The target is the bacterial large ribosomal subunit protein uL29. The modelled site spans two parts of its chain: the helical, rather acidic region near the N-terminus, and the end of a later helix with the loop that follows it.

Target sequence: MKPFELRELSDAELLKRIQEEEESLSNLRFQKVLSQLENPMKLRLIRKDIARMRTILRERQLKSAPEKKGAQTAAPEGASPNPSK

The binder is an antibody Fv, starting from: VH: DVQLQESGPSLVKPSQTLSLTCSVTGDSITRYRQSWIRKFPGNRLEYMGYVLSTGSTYYNPSLKSRISITRDTSKNQYYLDLNSVTTEDTATYYCANNQDGYWGQGTLVTVSA VL: DIVLTQSPATLSVTPGNSVSLSCRASQSVGYSLHWYQQKSHESPRLLIKYTRQLLSGIPSRFSGSGSGTDFTLSINSVETEDFGMYFCQQRFDSSFTFGGGTKLEIK

Predicted structure:
């Protein structure tokens, strides 16, 4: 699948597809050990798809990168500071 | 500039099919997920379903037997059909491209005898 | 069947003060929690995707935090144009469920 098509999928769908592709990869690696793999490009294609999906999931995760402001959390419960302006 | 606009009837009788059109300008509907969302009286939002860039669809399970989302790529339009409507389907209906956060203006559809 | 619960239902604030809006999920959604604003007579506007990623054109006074089941939208120094409805949405599974909303109104 093209990267833009994968980006439309939910996290749950991407995780499910990664699991399915990892099972396929394991099966093909076993076939290769037995010299039964007819098309070695299948291993490369599956690895490429897994890598794309994992990259998309990583991009969806937040990177903690404060912009020099200090605390990133809300004020403590029960506190309502009034910023001076 | 991507623009979306809903069109269709504002009044539908119970048991009929609600049919809406989303017309898109400024980009192809085949590039992004195209969605239908509705807002009920009382400010509750419901994600009805979508069509992916590949043409595959997802429907909310609460609507799955009644909903169909289709598209016509030559007209750059996509469609909502909601069968067997009741007064509980009265809502403002939006089409959206949620990847970029573009939404139509919304169209109020009232289901009444 | 992911349910999102927003609190409070209504939040009254004087412009210039800071606020935090809560969204809680019935099960973990990882970081796949998004925030929308809807002003009167307008369509919803996506403010934040994936917990804390601010969309282009959204003022830096908006920020998001959290993970898993507990999420917060914070508005530092509320301005008059910020009053309206705020919705959270999960995109962890394909149902893309919305929360019930928080109304931010002038005190």
């Amino acid at each position: 699948m093209k990267p833009f098509e994968l980006r439309e999928l939910s996290d749950a769908e991407l995780l499910k597809r990664i699991q399915e592709e990892e099972e396929s990869l394991s099966n093909l690696r076993f076939q290769k050990v037995l010299s039964q793999l007819e098309n070695p490009m299948k291993l490369r294609l599956i690895r490429k798809d897994i890598a794309r999906m994992r990259t998309i999931l990583r991009e969806r995760q937040l990177k903690s990168a404060p912009e020099k402001k200090g605390a990133q959390t809300a004020a403590p419960e029960g506190a309502s500071p009034n910023p001076s302006k | 500039d991507v623009q979306l606009q809903e069109s269709g009837p504002s009044l539908v009788k119970p048991s009929q099919t609600l049919s809406l059109t989303c017309s898109v300008t400024g980009d192809s509907i085949t590039r992004y997920r195209q969605s239908w969302i509705r807002k009920f009286p009382g400010n509750r939002l419901e994600y009805m379903g979508y069509v992916l860039s590949t043409g595959s669809t997802y429907y909310n399970p609460s609507l799955k037997s009644r909903i169909s989302i289709t598209r016509d790529t030559s007209k750059n339009q996509y469609y909502l059909d909601l069968n067997s409507v009741t007064t509980e389907d009265t809502a403002t209906y939006y089409c959206a491209n949620n990847q970029d956060g573009y939404w139509g203006q919304g169209t109020l559809v009232t289901v009444s005898a | 069947d992911i349910v999102l619960t927003q609190s409070p239902a209504t939040l009254s604030v004087t412009p210039g003060n800071s606020v935090s809006l809560s969204c809680r999920a019935s099960q973990s959604v990882g970081y796949s929690l998004h925030w929308y604003q809807q002003k009167s007579h307008e369509s919803p506007r996506l403010l934040i995707k994936y917990t804390r990623q601010l969309l282009s054109g959204i003022p830096s006074r908006f920020s998001g935090s959290g993970s898993g089941t507990d999420f917060t939208l914070s508005i530092n120094s509320v301005e008059t144009e910020d009053f309206g409805m705020y919705f959270c949405q999960q995109r962890f599974d394909s149902s893309f469920t919305f929360g019930g909303g928080t109304k931010l109104e002038i005190k």

Numbering is sequential along each chain. Binder residues are marked VH or VL, and unmarked residues belong to the target. Every structure and outcome here is a computer prediction of binding, and none is a measurement. Each step is compared with the working design, the best one up to that point.

The first step is VL S32→Q, in CDR-L1, where the serine hydrogen-bonds to D11. The result is a large predicted loss, and the variant has no reliable pose. Glutamine can also donate a hydrogen bond, so the likely difficulty is its length, at a spot where a short hydroxyl side chain already reaches the carboxylate.

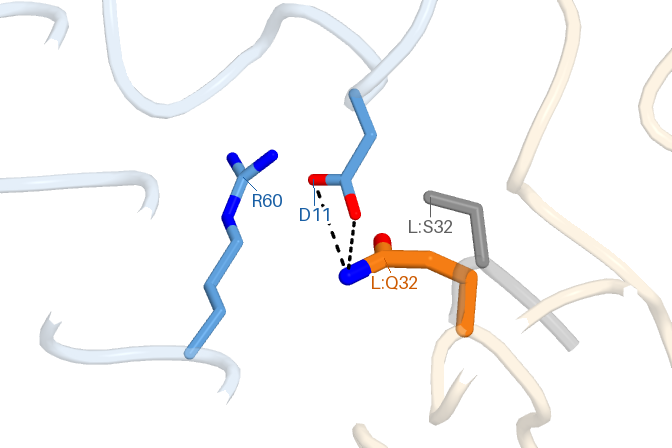
VL S32→Q near D11 and R60, with the old side chain gray, the new one orange and target residues blue. Throughout, dashed lines are the polar contacts of just the one model drawn; the description keeps to bonds found in a majority of the models.

In CDR-L2, VL Y50→F alters a tyrosine that both hydrogen-bonds to R60 and lies against it. Predicted affinity falls, and the complex cannot be placed with confidence. Since phenylalanine lacks only the hydroxyl, the hydrogen bond probably matters in addition to the ring.

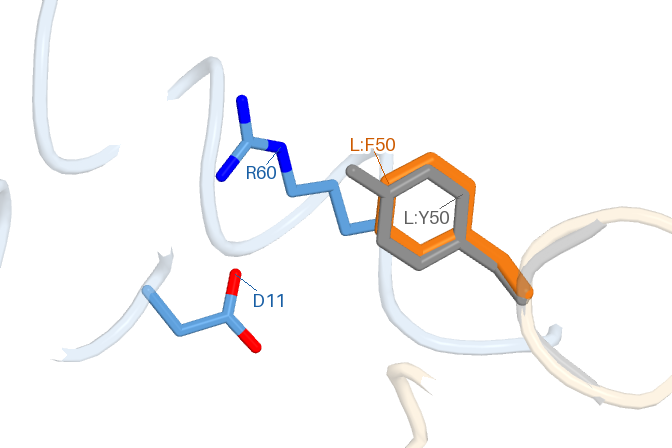
VL Y50→F with D11 and R60, the variant overlaid on the earlier pose.

VL Y50→G removes that same R60-contacting side chain entirely. This is a poorer predicted binder, again without a dependable pose. Both replacements lack the hydroxyl, which fits a need for it, and the tyrosine stays.

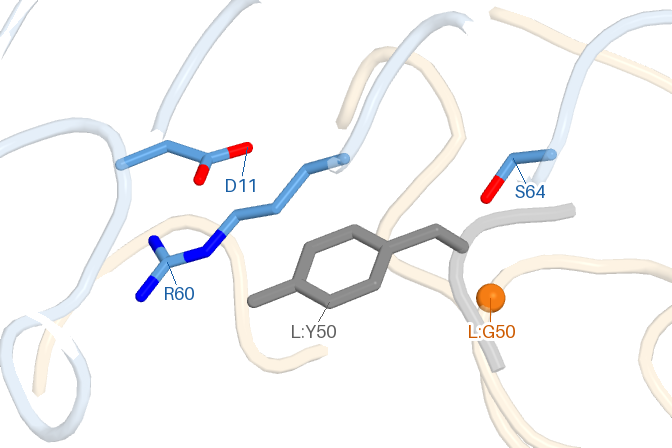
VL Y50→G with D11, R60 and S64.

VL R91→S, in CDR-L3, replaces an arginine that only grazes S10 and D11. The mutation is a predicted gain and enters the working design. The pose shifts, and the backbone of VL S91 hydrogen-bonds to that of D11. Elsewhere, VH L52 picks up L9, VL F96 rests on S10, and VL Q53 hydrogen-bonds to S64. The serine's own bond uses no side chain, so the benefit probably comes from clearing bulk and letting the loop settle against the target.

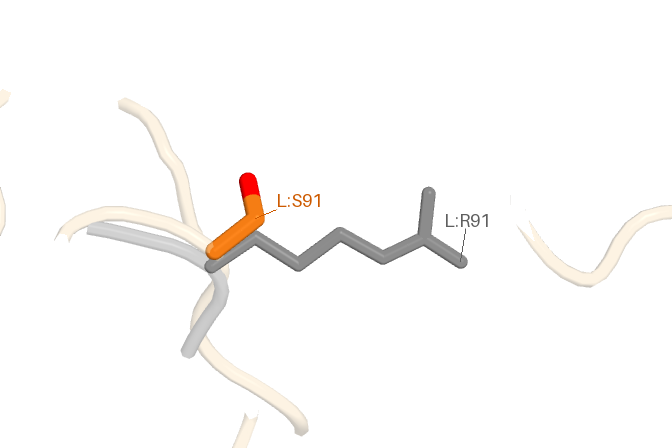
VL R91→S, the old binder overlaid on the new pose, with no target residue near enough to draw.

Further along CDR-L3, VL S94→V exchanges a serine that hydrogen-bonds to S10. Predicted binding is about unchanged, and the serine is retained. Valine only brushes S10, A12 and E13, and VL F96 loses its contact with S10. That hydrogen bond appears dispensable.

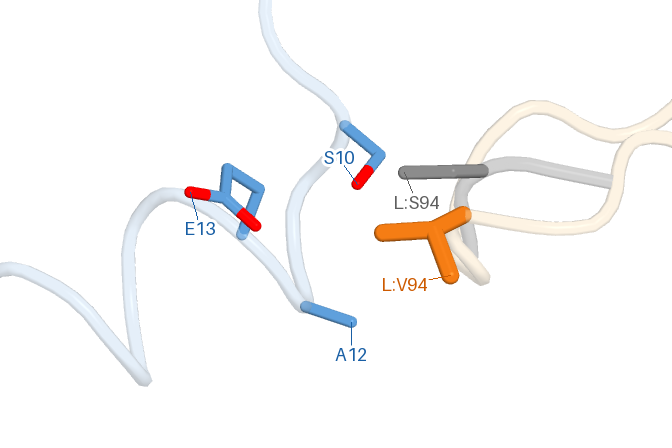
VL S94→V with S10, A12 and E13.

VL R52→K changes a CDR-L2 arginine that lies against S64 and A65 and hydrogen-bonds to their backbone. The calculation rates the two about equally, so the working design stands. Lysine reproduces these contacts, although the pose moves and VL Q53 loses its bond to S64. One long, positive side chain evidently does much the same job as the other.

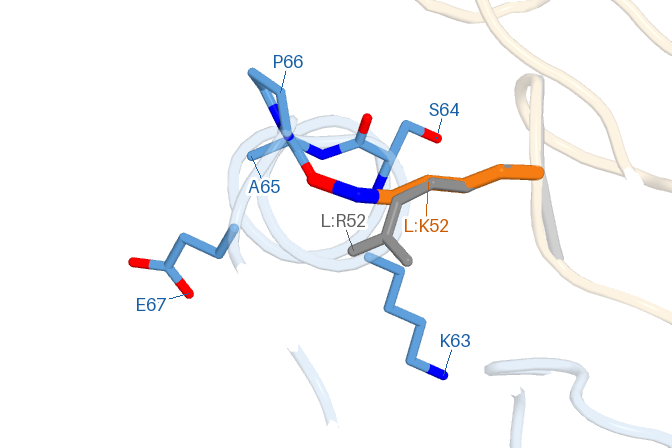
VL R52→K beside target residues K63 through E67, the old binder overlaid on the new pose.

In CDR-H1, VH R33→H replaces a residue that holds E8 in two ways: its backbone hydrogen-bonds to E8, and its side chain bonds to the E8 backbone. Predicted affinity falls sharply, and no credible pose emerges. Histidine is shorter and mostly uncharged, so it probably cannot match arginine's reach or its fit with this acidic region.

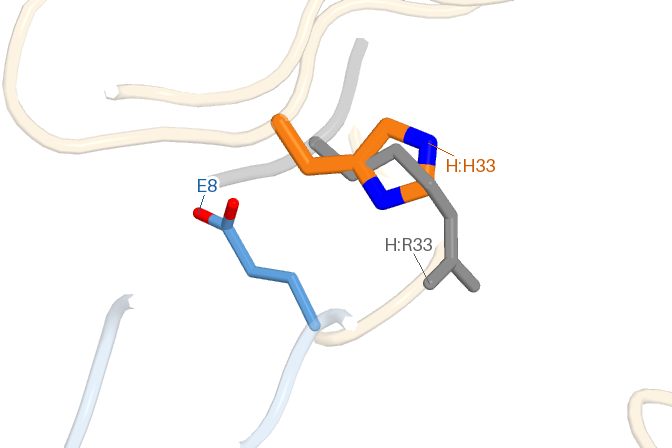
VH R33→H with E8.

VL S91→Q revisits the serine whose backbone pairs with D11. It is disfavored by the calculation, and the serine remains. In a shifted pose, glutamine merely skims S10 and D11, while the contacts of VH L52 with L9 and VL F96 with S10 disappear. Neutral glutamine thus resembles the original arginine, which points to size more than charge as the problem here.

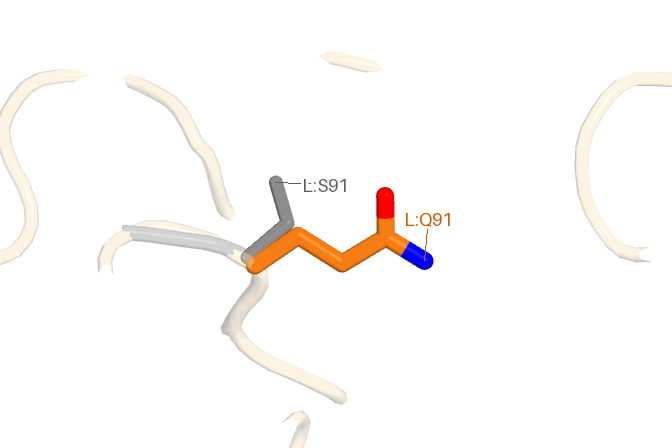
VL S91→Q, with no target residue near enough to draw.

VH R31→I swaps a CDR-H1 arginine that has only a glancing contact with F4. The mutation is expected to hurt and is dropped. Isoleucine makes no more of F4, the pose shifts, and VH Q99 comes to rest on E8. These contacts do not explain the loss.

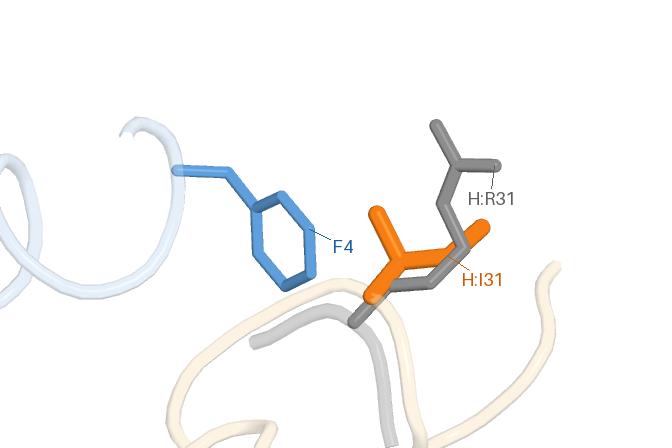
VH R31→I with F4.

VL R52→Q returns to the arginine on S64 and A65. Predicted affinity rises, and the glutamine joins VL S91 in the working design. The pose changes so that VL Q52 hydrogen-bonds to the backbone of Q61 and L62 and lies against L62 and K63. Its neighbor VL Q53 now bonds to the backbone of E59 and L62 and rests on S64. In exchange, VL Y31 leaves S64 and A65, and VL Y50 loses a backbone bond to S64.

A helix end exposes backbone carbonyls, which amide side chains can satisfy. The shorter, neutral glutamine probably fits there, near the positive R60 and K63, better than either arginine or lysine.

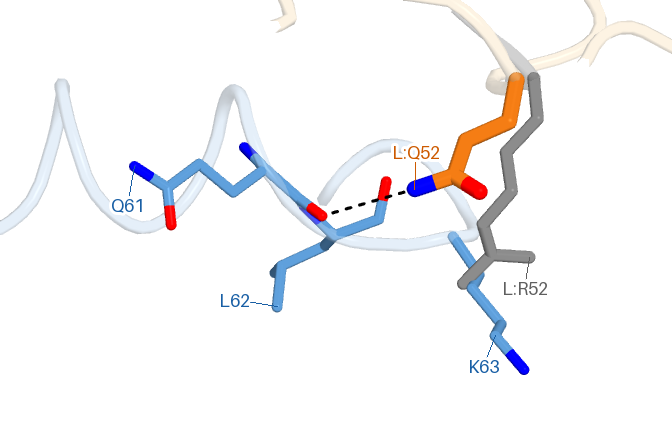
VL R52→Q with Q61, L62 and K63, the old binder overlaid on the new pose.

In CDR-H2, VH L52→R replaces a leucine nestled against E8 and L9. The outcome is a predicted loss, so the leucine is kept. As the pose shifts, arginine forms a salt bridge with E13, and VL S94 also hydrogen-bonds to E13. The leucine's packing is gone, however, and a charge pair that must compete with water is probably poor compensation.

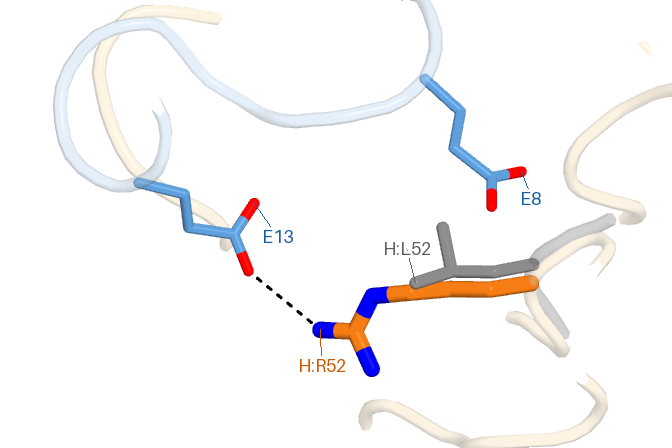
VH L52→R with E8 and E13, the old binder overlaid on the new pose.

VH Y32→G strips a CDR-H1 tyrosine that is only marginally in touch with E8. It makes little predicted difference and is not carried forward. Glycine has the same faint contact, suggesting that the ring contributes little to the interface.

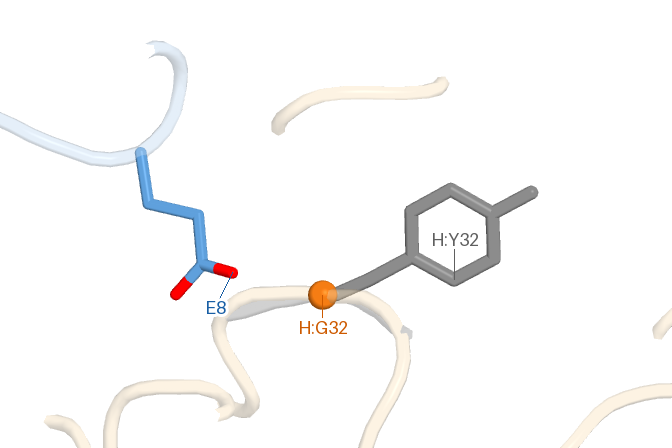
VH Y32→G with E8.

VL Y31→R changes the CDR-L1 tyrosine that leans on Q61. The variant is a poorer predicted binder and is set aside. Arginine still lies against Q61, but the pose moves, and VL Q52 loses both its bond to the Q61 backbone and its packing on L62. The ring may help position the neighboring loop, and a positive charge near R60 may be unwelcome.

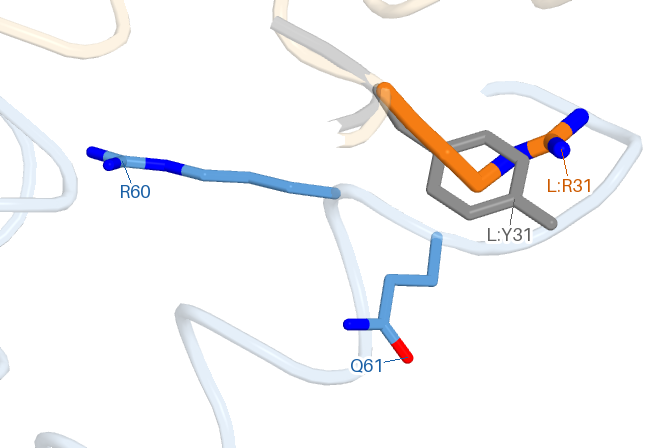
VL Y31→R with R60 and Q61, the old binder overlaid on the new pose.

VL S32→H puts a ring in place of the serine bonded to D11. It is strongly disfavored by the calculation and yields no trustworthy pose. Histidine and glutamine differ in shape, but both are polar and larger than serine, so lack of room is the simplest inference.

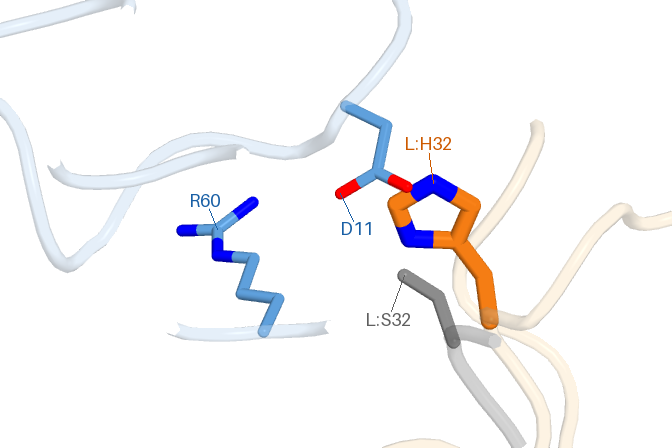
VL S32→H with D11 and R60, the variant overlaid on the earlier pose.

VL D93→T replaces a CDR-L3 aspartate at the fringe of S10 and A12. The mutation is expected to help and is adopted. Threonine touches those residues just as lightly, but the pose shifts and the adjacent VL F92 gains packing on L15. Removing a negative charge near D11 and E13 may ease repulsion and let the phenylalanine seat better.

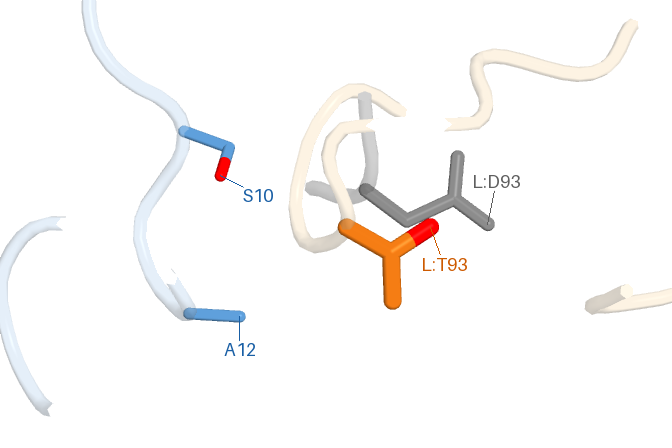
VL D93→T with S10 and A12.

The best design overall carries VL R52→Q + VL R91→S + VL D93→T. It is a large predicted gain over the start, though confidence in its modelled interface is only moderate.

Final sequences: VH: DVQLQESGPSLVKPSQTLSLTCSVTGDSITRYRQSWIRKFPGNRLEYMGYVLSTGSTYYNPSLKSRISITRDTSKNQYYLDLNSVTTEDTATYYCANNQDGYWGQGTLVTVSA VL: DIVLTQSPATLSVTPGNSVSLSCRASQSVGYSLHWYQQKSHESPRLLIKYTQQLLSGIPSRFSGSGSGTDFTLSINSVETEDFGMYFCQQSFTSSFTFGGGTKLEIK

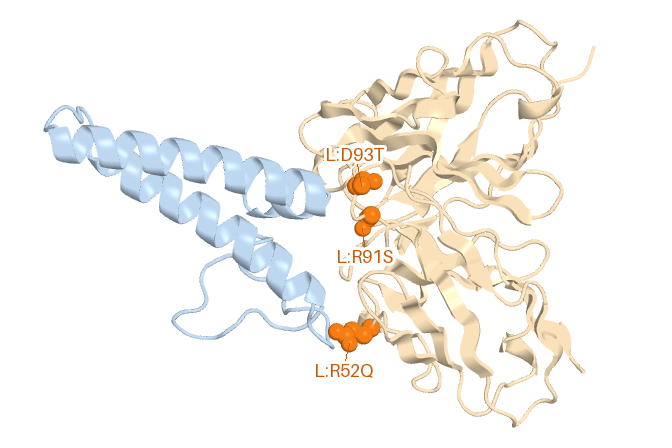
The whole final complex, with the target pale blue, the binder pale orange and the mutated side chains as orange spheres.

The predictions favor a binder that holds both parts of the site. Around E8, they favor arginine at VH 33 and a nonpolar leucine at VH 52. VH S53 and VH T54 add modelled contacts with F4, E5 and E8, but neither was varied. At D11, they favor a small hydroxyl side chain at VL 32, a small residue at VL 91 and a neutral one at VL 93. These flank VL F92, also unvaried, which pairs with the backbone of D11 and A12 and packs on L15. At the helix end, they favor tyrosine at VL 50 for R60, tyrosine at VL 31 for Q61, and a neutral amide at VL 52, which binds exposed backbone alongside VL Q53.

VL 94 and VH 32 each tolerate the one substitution tried, while VH R31 is preferred to isoleucine for unclear reasons. The calculation argues against bulk at VL 32 or VL 91, removing the VL Y50 hydroxyl, histidine at VH 33, and arginine in place of the packing residues VH L52 and VL Y31, even when it brings a new salt bridge.